# Side-chain changes in a minibinder against an Oscillospiraceae phosphoesterase

The starting design was a 73-residue minibinder directed at a phosphoesterase from Oscillospiraceae.

Target sequence: MQIIVLSDNHGRSSVVERIVDAHPGCDTYLHLGDSQGGMAHIQELYPNKTFYCVRGNCDGSCDYPDELELTFQGHHLLAVHGHQQGVKYSLSALLAEGRRRGADICLFGHTHQPCQQYQDGIYLLNPGSCARPAQGRPTYGVLDIRRDQGVLFSLAEV

Starting binder: MSEVSPEARAELEAVRKALRKAKTFEERIDAMFSLLGVLRKYGLAHNPEIIESFRREFVELSGVPSINLVPPQ

Predicted starting complex, target first:
């Protein structure tokens, strides 16, 4: 199972469209927040695809949850934007929450920097910003999950 | 350097050959999952040199910035 993980497009919905168009065989997309609108329109453009969205600190009043717990192919994912867990300062609060929830993968955004860490049986993964990277080029993540075979997380450039 | 049995070396070499012959990103992903299976089968999931060697070759062949391998728990 493949999941496209993107974050922090800050209202640049055309970047999201470009990413979805680059993966016609992928049906599942996870947005880690700071979409600042436009995801409803994206869902209308791609009615056969599933979009999971969390709320970021720059998202105003919206219907997105602050966190999502998802299970794919036997792997338990905790998805947050990361602003409430203080991820700009340390990953310790996010790791503690992932441990408390029995997650094996914690996904976060907010920092606009890619991150790939493994600690205490938990993967801490950030796709970077697809529109406003803190440094370097805009990125997103490709998550490949297979039951009883593990997980691969690749970065891609927009 | 940990000792790797002849059987494990043969299977790892088969995976490396598959990775090098792959023509698509999906075929390279398939090869990396095969790696995880071989590592699990022979108790090599804690061997950072094997993992880093395959990770580096995947990055070179695919042109992606990075890949992280997550063995099954």
């Amino acid at each position: 199972m493949q999941i496209i993980v993107l974050s922090d497009n800050h209202g640049r919905s055309s970047v999201v469209e470009r990413i979805v168009d680059a993966h016609p065989g992928c049906d599942t997309y996870l947005h880690l927040g700071d979409s600042q609108g436009g995801m409803a329109h994206i869902q209308e453009l791609y009615p056969n695809k599933t979009f999971y969205c969390v709320r970021g600190n720059c998202d105003g009043s919206c219907d997105y949850p602050d966190e999502l717990e998802l299970t794919f192919q036997g792997h338990h994912l905790l998805a947050v934007h990361g602003h409430q867990q203080g991820v700009k300062y340390s990953l310790s609060a996010l790791l503690a929450e992932g441990r408390r929830r029995g997650a094996d993968i914690c996904l976060f955004g907010h920092t606009h920097q890619p991150c790939q860490q493994y600690q205490d049986g938990i993967y801490l993964l950030n796709p970077g910003s697809c529109a406003r990277p803190a440094q370097g080029r805009p990125t997103y993540g490709v998550l490949d999950i297979r039951r009883d075979q593990g997980v691969l997380f690749s970065l891609a450039e927009v | 350097m940990s000792e790797v049995s002849p059987e494990a070396r043969a299977e790892l070499e088969a995976v490396r050959k598959a990775l090098r012959k792959a023509k698509t990103f999906e075929e390279r992903i398939d090869a990396m999952f095969s790696l995880l299976g071989v590592l699990r089968k022979y108790g090599l999931a804690h061997n950072p040199e094997i993992i880093e060697s395959f990770r580096r070759e995947f990055v070179e062949l695919s042109g992606v910035p990075s890949i992280n391998l997550v063995p099954p728990q």

The binder met the target with its second helix and a short strand. On the helix, I29, M32 and F33 gathered around the target's L152, while D30 formed a salt bridge with the target's R146. The strand, running from P65 to V70, paired through backbone hydrogen bonds with the target's V151, F153 and L155.

All structures and effects on binding described here were computed, and none was measured. Each mutant was made from, and compared with, the best design so far, called the template.

## P72V

Modeling suggested that the binder retained its affinity upon P72V. In the loop following the binder's strand, proline lay against the target's D148, Q149 and G150. Valine, also small and nonpolar, touched the same residues and apparently offered nothing new. The template kept proline.

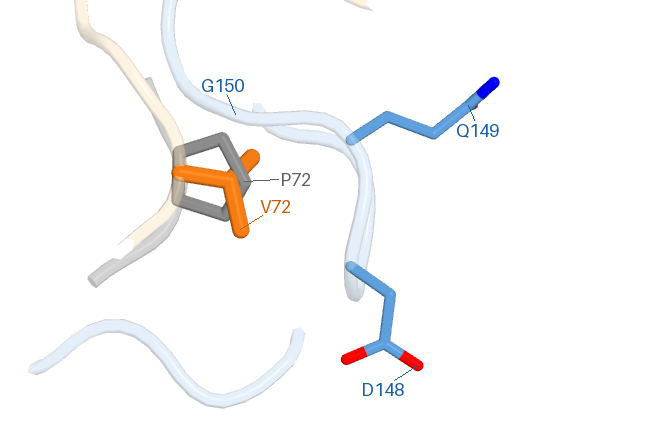
P72V beside the target's D148, Q149 and G150, with the old side chain in gray, the new one in orange and target residues in blue. Dashes in these pictures mark polar contacts in a single prediction; a bond that most other predictions lack is treated as absent in the text.

## S66M

The S66M mutant was predicted to lose affinity. In the binder's strand, serine donated or accepted a hydrogen bond with the target's Q116. Methionine kept the backbone pairing with the target's L155 and leaned on that residue, but the Q116 bond disappeared, as did the contact between binder I67 and target L152. The added nonpolar contact probably could not repay these losses, and serine stayed.

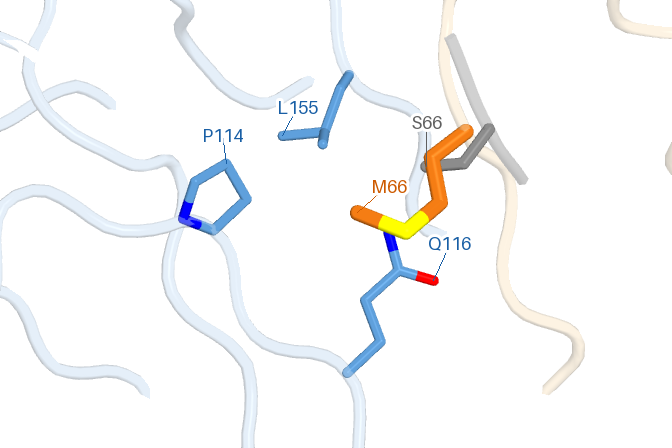
S66M with the target's P114, Q116 and L155.

## P71A

P71A was expected to make little difference to binding. This loop proline only grazed the target's Y123 and G150, and alanine made no lasting contact. Binder V70 gained the target's Y118 but lost its hold on V151, and binder M32 parted from target L152. The contacts do not show why these shifts cost so little. The change was not kept.

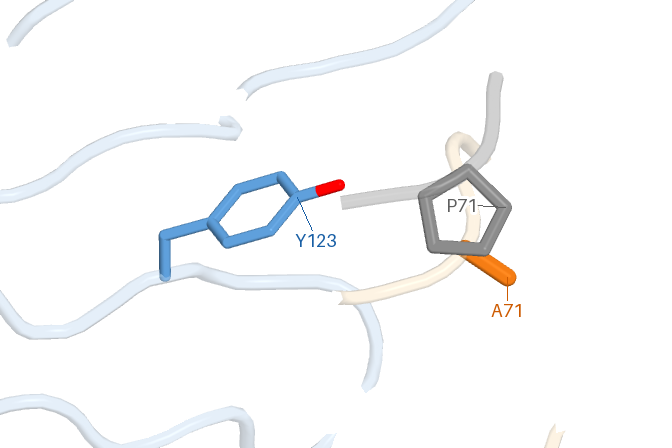
P71A near the target's Y123.

## N68S

Upon N68S, the modeled binder gained greatly in affinity. Asparagine, in the binder's strand, rested against the target's Q116 and paired through its backbone with F153. Serine preserved both interactions and added a hydrogen bond to Q116. Its shorter side chain likely placed a polar group where the glutamine could use it. This mutant became the template.

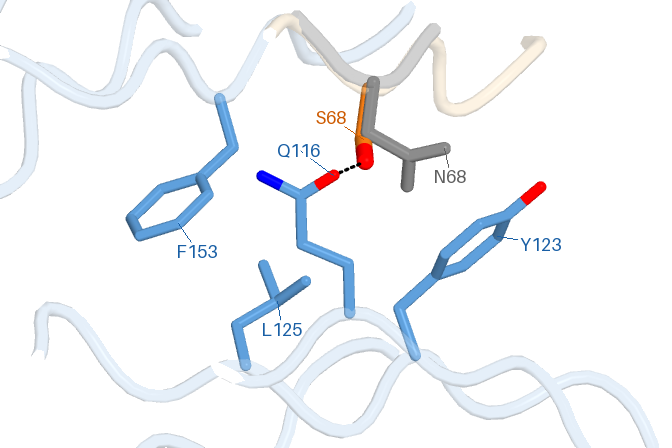
N68S among the target's Q116, Y123, L125 and F153.

## F58L

The F58L mutant was predicted to suffer a large loss of affinity. Neither residue at this position in the binder's third helix touched the target consistently. Elsewhere, binder S68 gained a backbone hydrogen bond to target Q116, and binder P72 left target D148, which hardly explains so large a drop. Phenylalanine may support the binder's own fold, and it was retained.

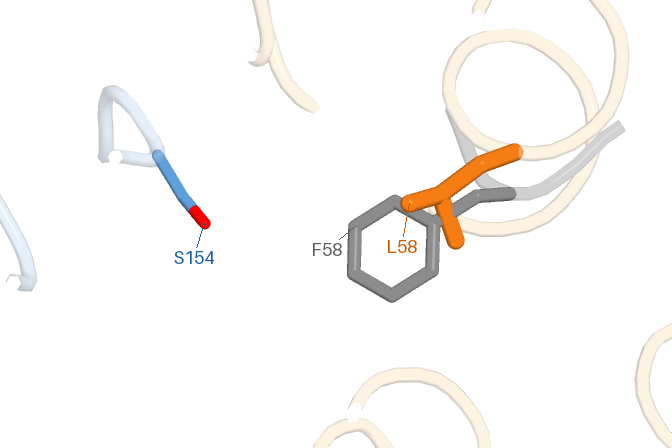
F58L with the target's S154.

## F33Y

F33Y left predicted binding about where it was. On the binder's second helix, phenylalanine nestled among the target's D144, R146, Q149, G150 and L152. Tyrosine kept this packing and added hydrogen bonds to the D144 side chain and to the target backbone at D144, I145, R146 and G150.

Elsewhere, binder S68 bonded to target Y123 and binder P65 reached target A156, while binder I67 and V70 lost packing against the target strand. Those losses, or the cost of taking a hydroxyl out of water, may have offset the new bonds. The template was unchanged.

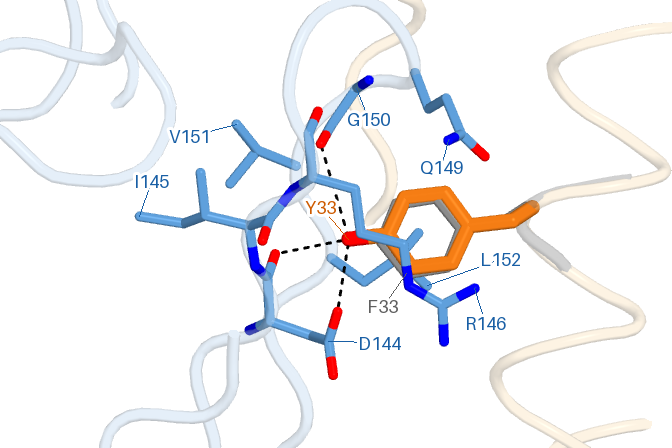
F33Y with the target's D144, I145, R146 and Q149 through L152.

## F58E

Modeling indicated that affinity fell sharply upon F58E. The phenylalanine had no regular contact with the target, yet with glutamate the binder could not be placed reliably, so no new contacts could be read. Together with the leucine result, this suggested that the large aromatic ring helps hold the binder in shape. Glutamate was discarded.

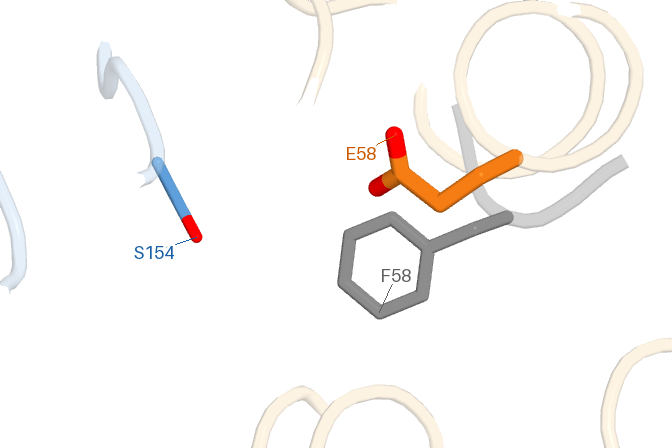
F58E with the target's S154.

## F33L

The F33L mutant was expected to lose much of its affinity. Leucine still reached the target's D144, R146 and L152 from the binder's helix, but no longer Q149 or G150. Since tyrosine had been tolerated, the site seemed to need the length and flat face of an aromatic ring. Phenylalanine remained.

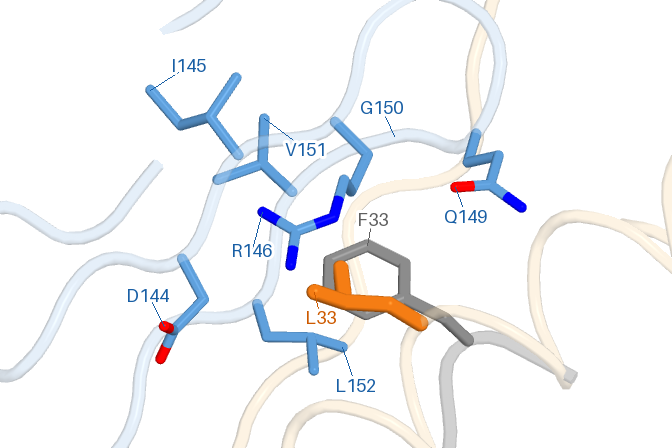
F33L with the target's D144, I145, R146 and Q149 through L152.

## E26Q

With E26Q, the binder was predicted to bind much as before. Glutamate, on the second helix, had no persistent target contact, and glutamine merely brushed the target's Q2 and R146. Charge probably mattered little at this peripheral position, and the change was not adopted.

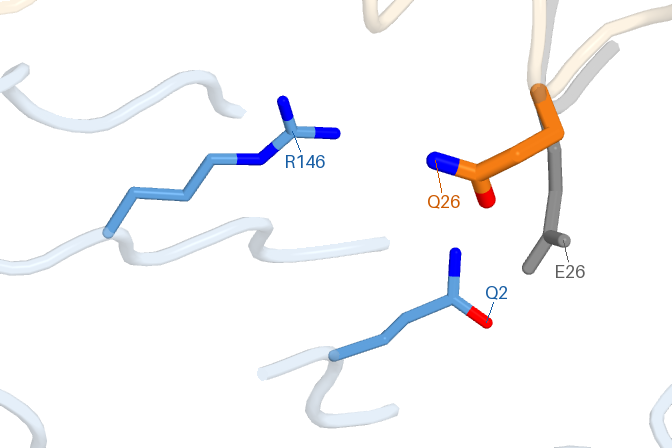
E26Q near the target's Q2 and R146.

## V70R

Modeling suggested that the binder gained affinity upon V70R. At the end of the binder's strand, valine packed against the target's Y123 and V151. Arginine kept the backbone bond to V151 but laid its side chain against Y118 and Y123. A long chain with a flat, positive tip suits aromatic rings, which may explain the gain.

Binder F25 and P65 also picked up the target's V142 and A156, respectively, and binder S68 formed a backbone hydrogen bond to target Y123, while binder P72 lost target G150. The mutant became the new template.

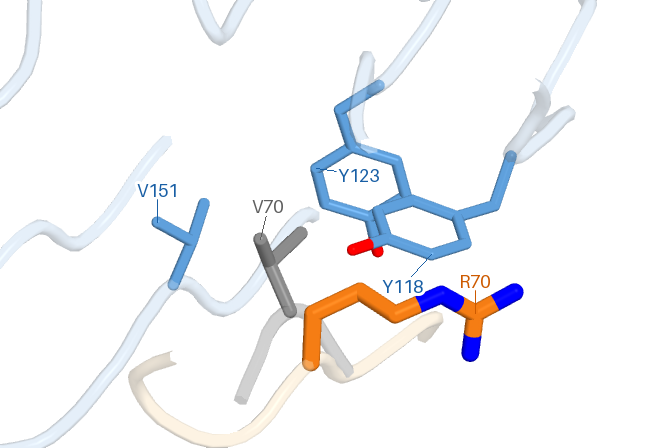
V70R with the target's Y118, Y123 and V151.

## P72V

On the template carrying S68 and R70, the P72V mutant was predicted to lose affinity. Both loop residues touched the target's D148 and Q149, and valine even added a backbone hydrogen bond to Q149. Binder F25 shifted from the target's V142 to S154. These contacts do not clearly account for the loss, but a change that was neutral earlier proved costly in this setting. Proline stayed.

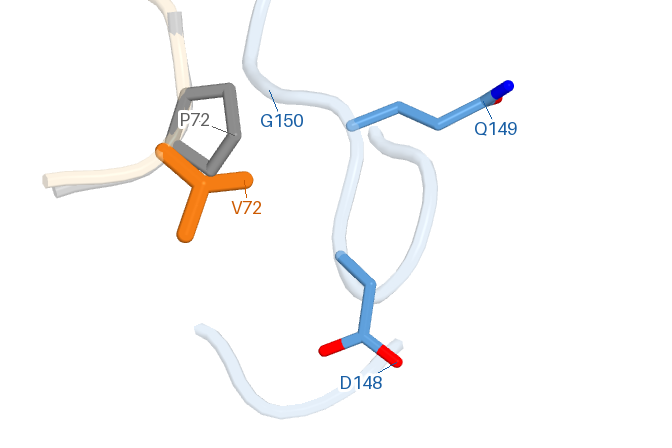
P72V beside the target's D148, Q149 and G150.

## I29L

I29L made the computed binding far weaker. Isoleucine, on the second helix, sat firmly against the target's D144 and L152, whereas leucine only skimmed these and the target's Q2 and S154. Binder F25 lost target V142, and binder E26 came close to the like charge of target D144. New hydrogen bonds, from binder E26 to target Q2 and from binder R70 to the target's D104 backbone, did not rescue it. Side-chain shape seemed decisive, and isoleucine was kept.

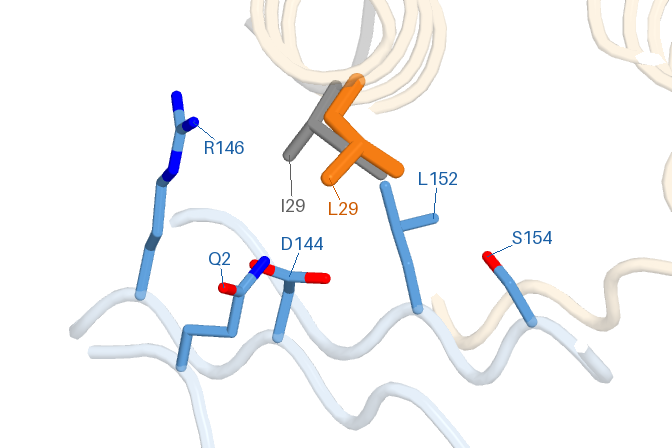
I29L among the target's Q2, D144, R146, L152 and S154.

## I29R

Upon I29R, the modeled affinity dropped steeply. Arginine still touched the target's L152 and replaced isoleucine's packing on D144 with a salt bridge. Although the charges were complementary, arginine, like leucine, presumably could not reproduce the close fit of a side chain branched next to the backbone. The template was unchanged.

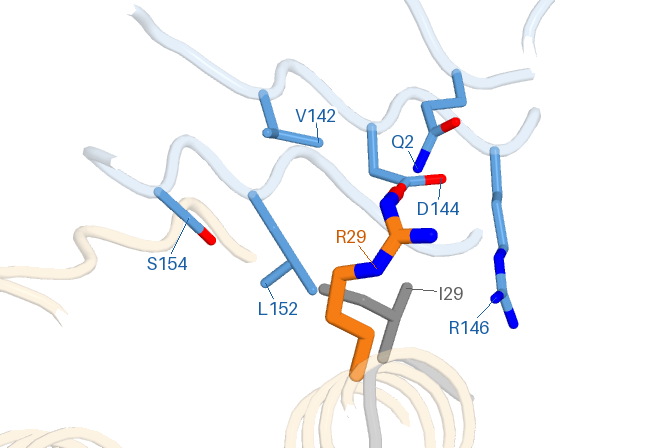
I29R among the target's Q2, V142, D144, R146, L152 and S154.

## P65R

The P65R mutant was predicted to gain affinity. At the start of the binder's strand, proline lay on the target's L155, A156 and E157. Arginine gave up A156 but formed a salt bridge with E157, a hydrogen bond to the R137 backbone and a backbone pairing with L155. The gain plausibly came from both the complementary charge and a backbone freed from proline's ring. This mutant became the template.

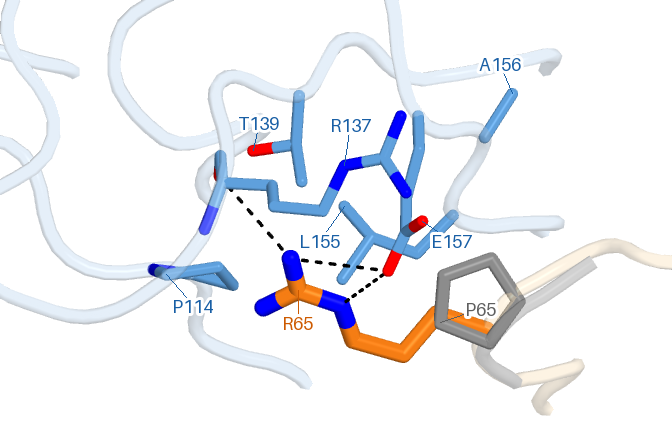
P65R with the target's P114, R137, T139, L155, A156 and E157.

## F33L

On the template that now included R65 and R70, F33L was expected to make binding much weaker. Phenylalanine contacted the target's D144, I145, R146, Q149, G150 and L152, of which leucine kept only R146, Q149 and L152. Binder I67 regained target L152, but the smaller side chain again appeared to underfill the site. It was not carried forward.

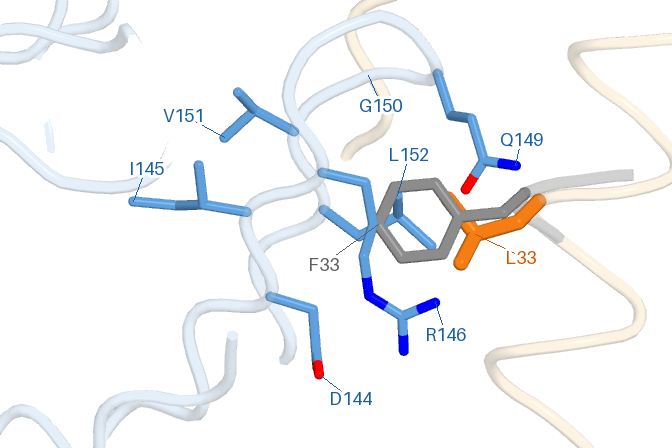
F33L with the target's D144, I145, R146 and Q149 through L152.

## D30Q

Modeling suggested that affinity held steady upon D30Q. The salt bridge from this helix position to the target's R146 became a hydrogen bond, so a neutral polar partner apparently served about as well as a charged one. The template kept aspartate.

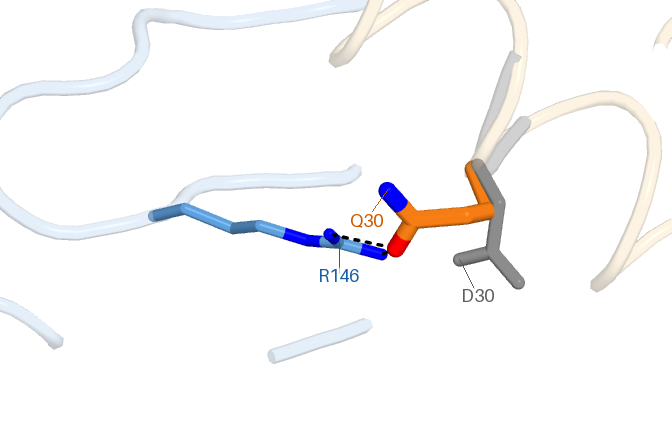
D30Q with the target's R146.

## What the predictions favor

The best design combined N68S, V70R and P65R. It was predicted to bind far better than the starting design, with a confidently modeled interface.

Final binder: MSEVSPEARAELEAVRKALRKAKTFEERIDAMFSLLGVLRKYGLAHNPEIIESFRREFVELSGVRSISLRPPQ

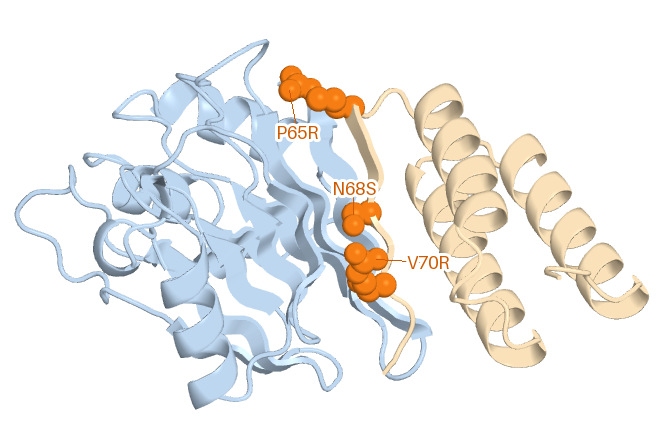
The final complex, with the target in pale blue, the binder in pale orange and side chains that differ from the start as orange spheres.

The predictions favored a binder strand paired with the target's V151, F153 and L155, with side chains matched to their neighbors. That meant serines at 66 and 68 near the target's Q116 and Y123, arginine at 65 facing the target's E157, and arginine at 70 against the target's Y118 and Y123.

On the binder's helix, they favored isoleucine at 29 and an aromatic ring at 33, both resting on the target's D144 and L152. Position 30 accepted a charged or neutral partner for the target's R146. Away from direct contact, phenylalanine was preferred at 58, and proline was the safer choice in the loop at 72.

The changes to avoid were shrinking the ring at 33, replacing I29 or F58, and putting methionine at 66. An extra hydrogen bond or salt bridge did not by itself promise better predicted binding, especially when close packing was lost with it.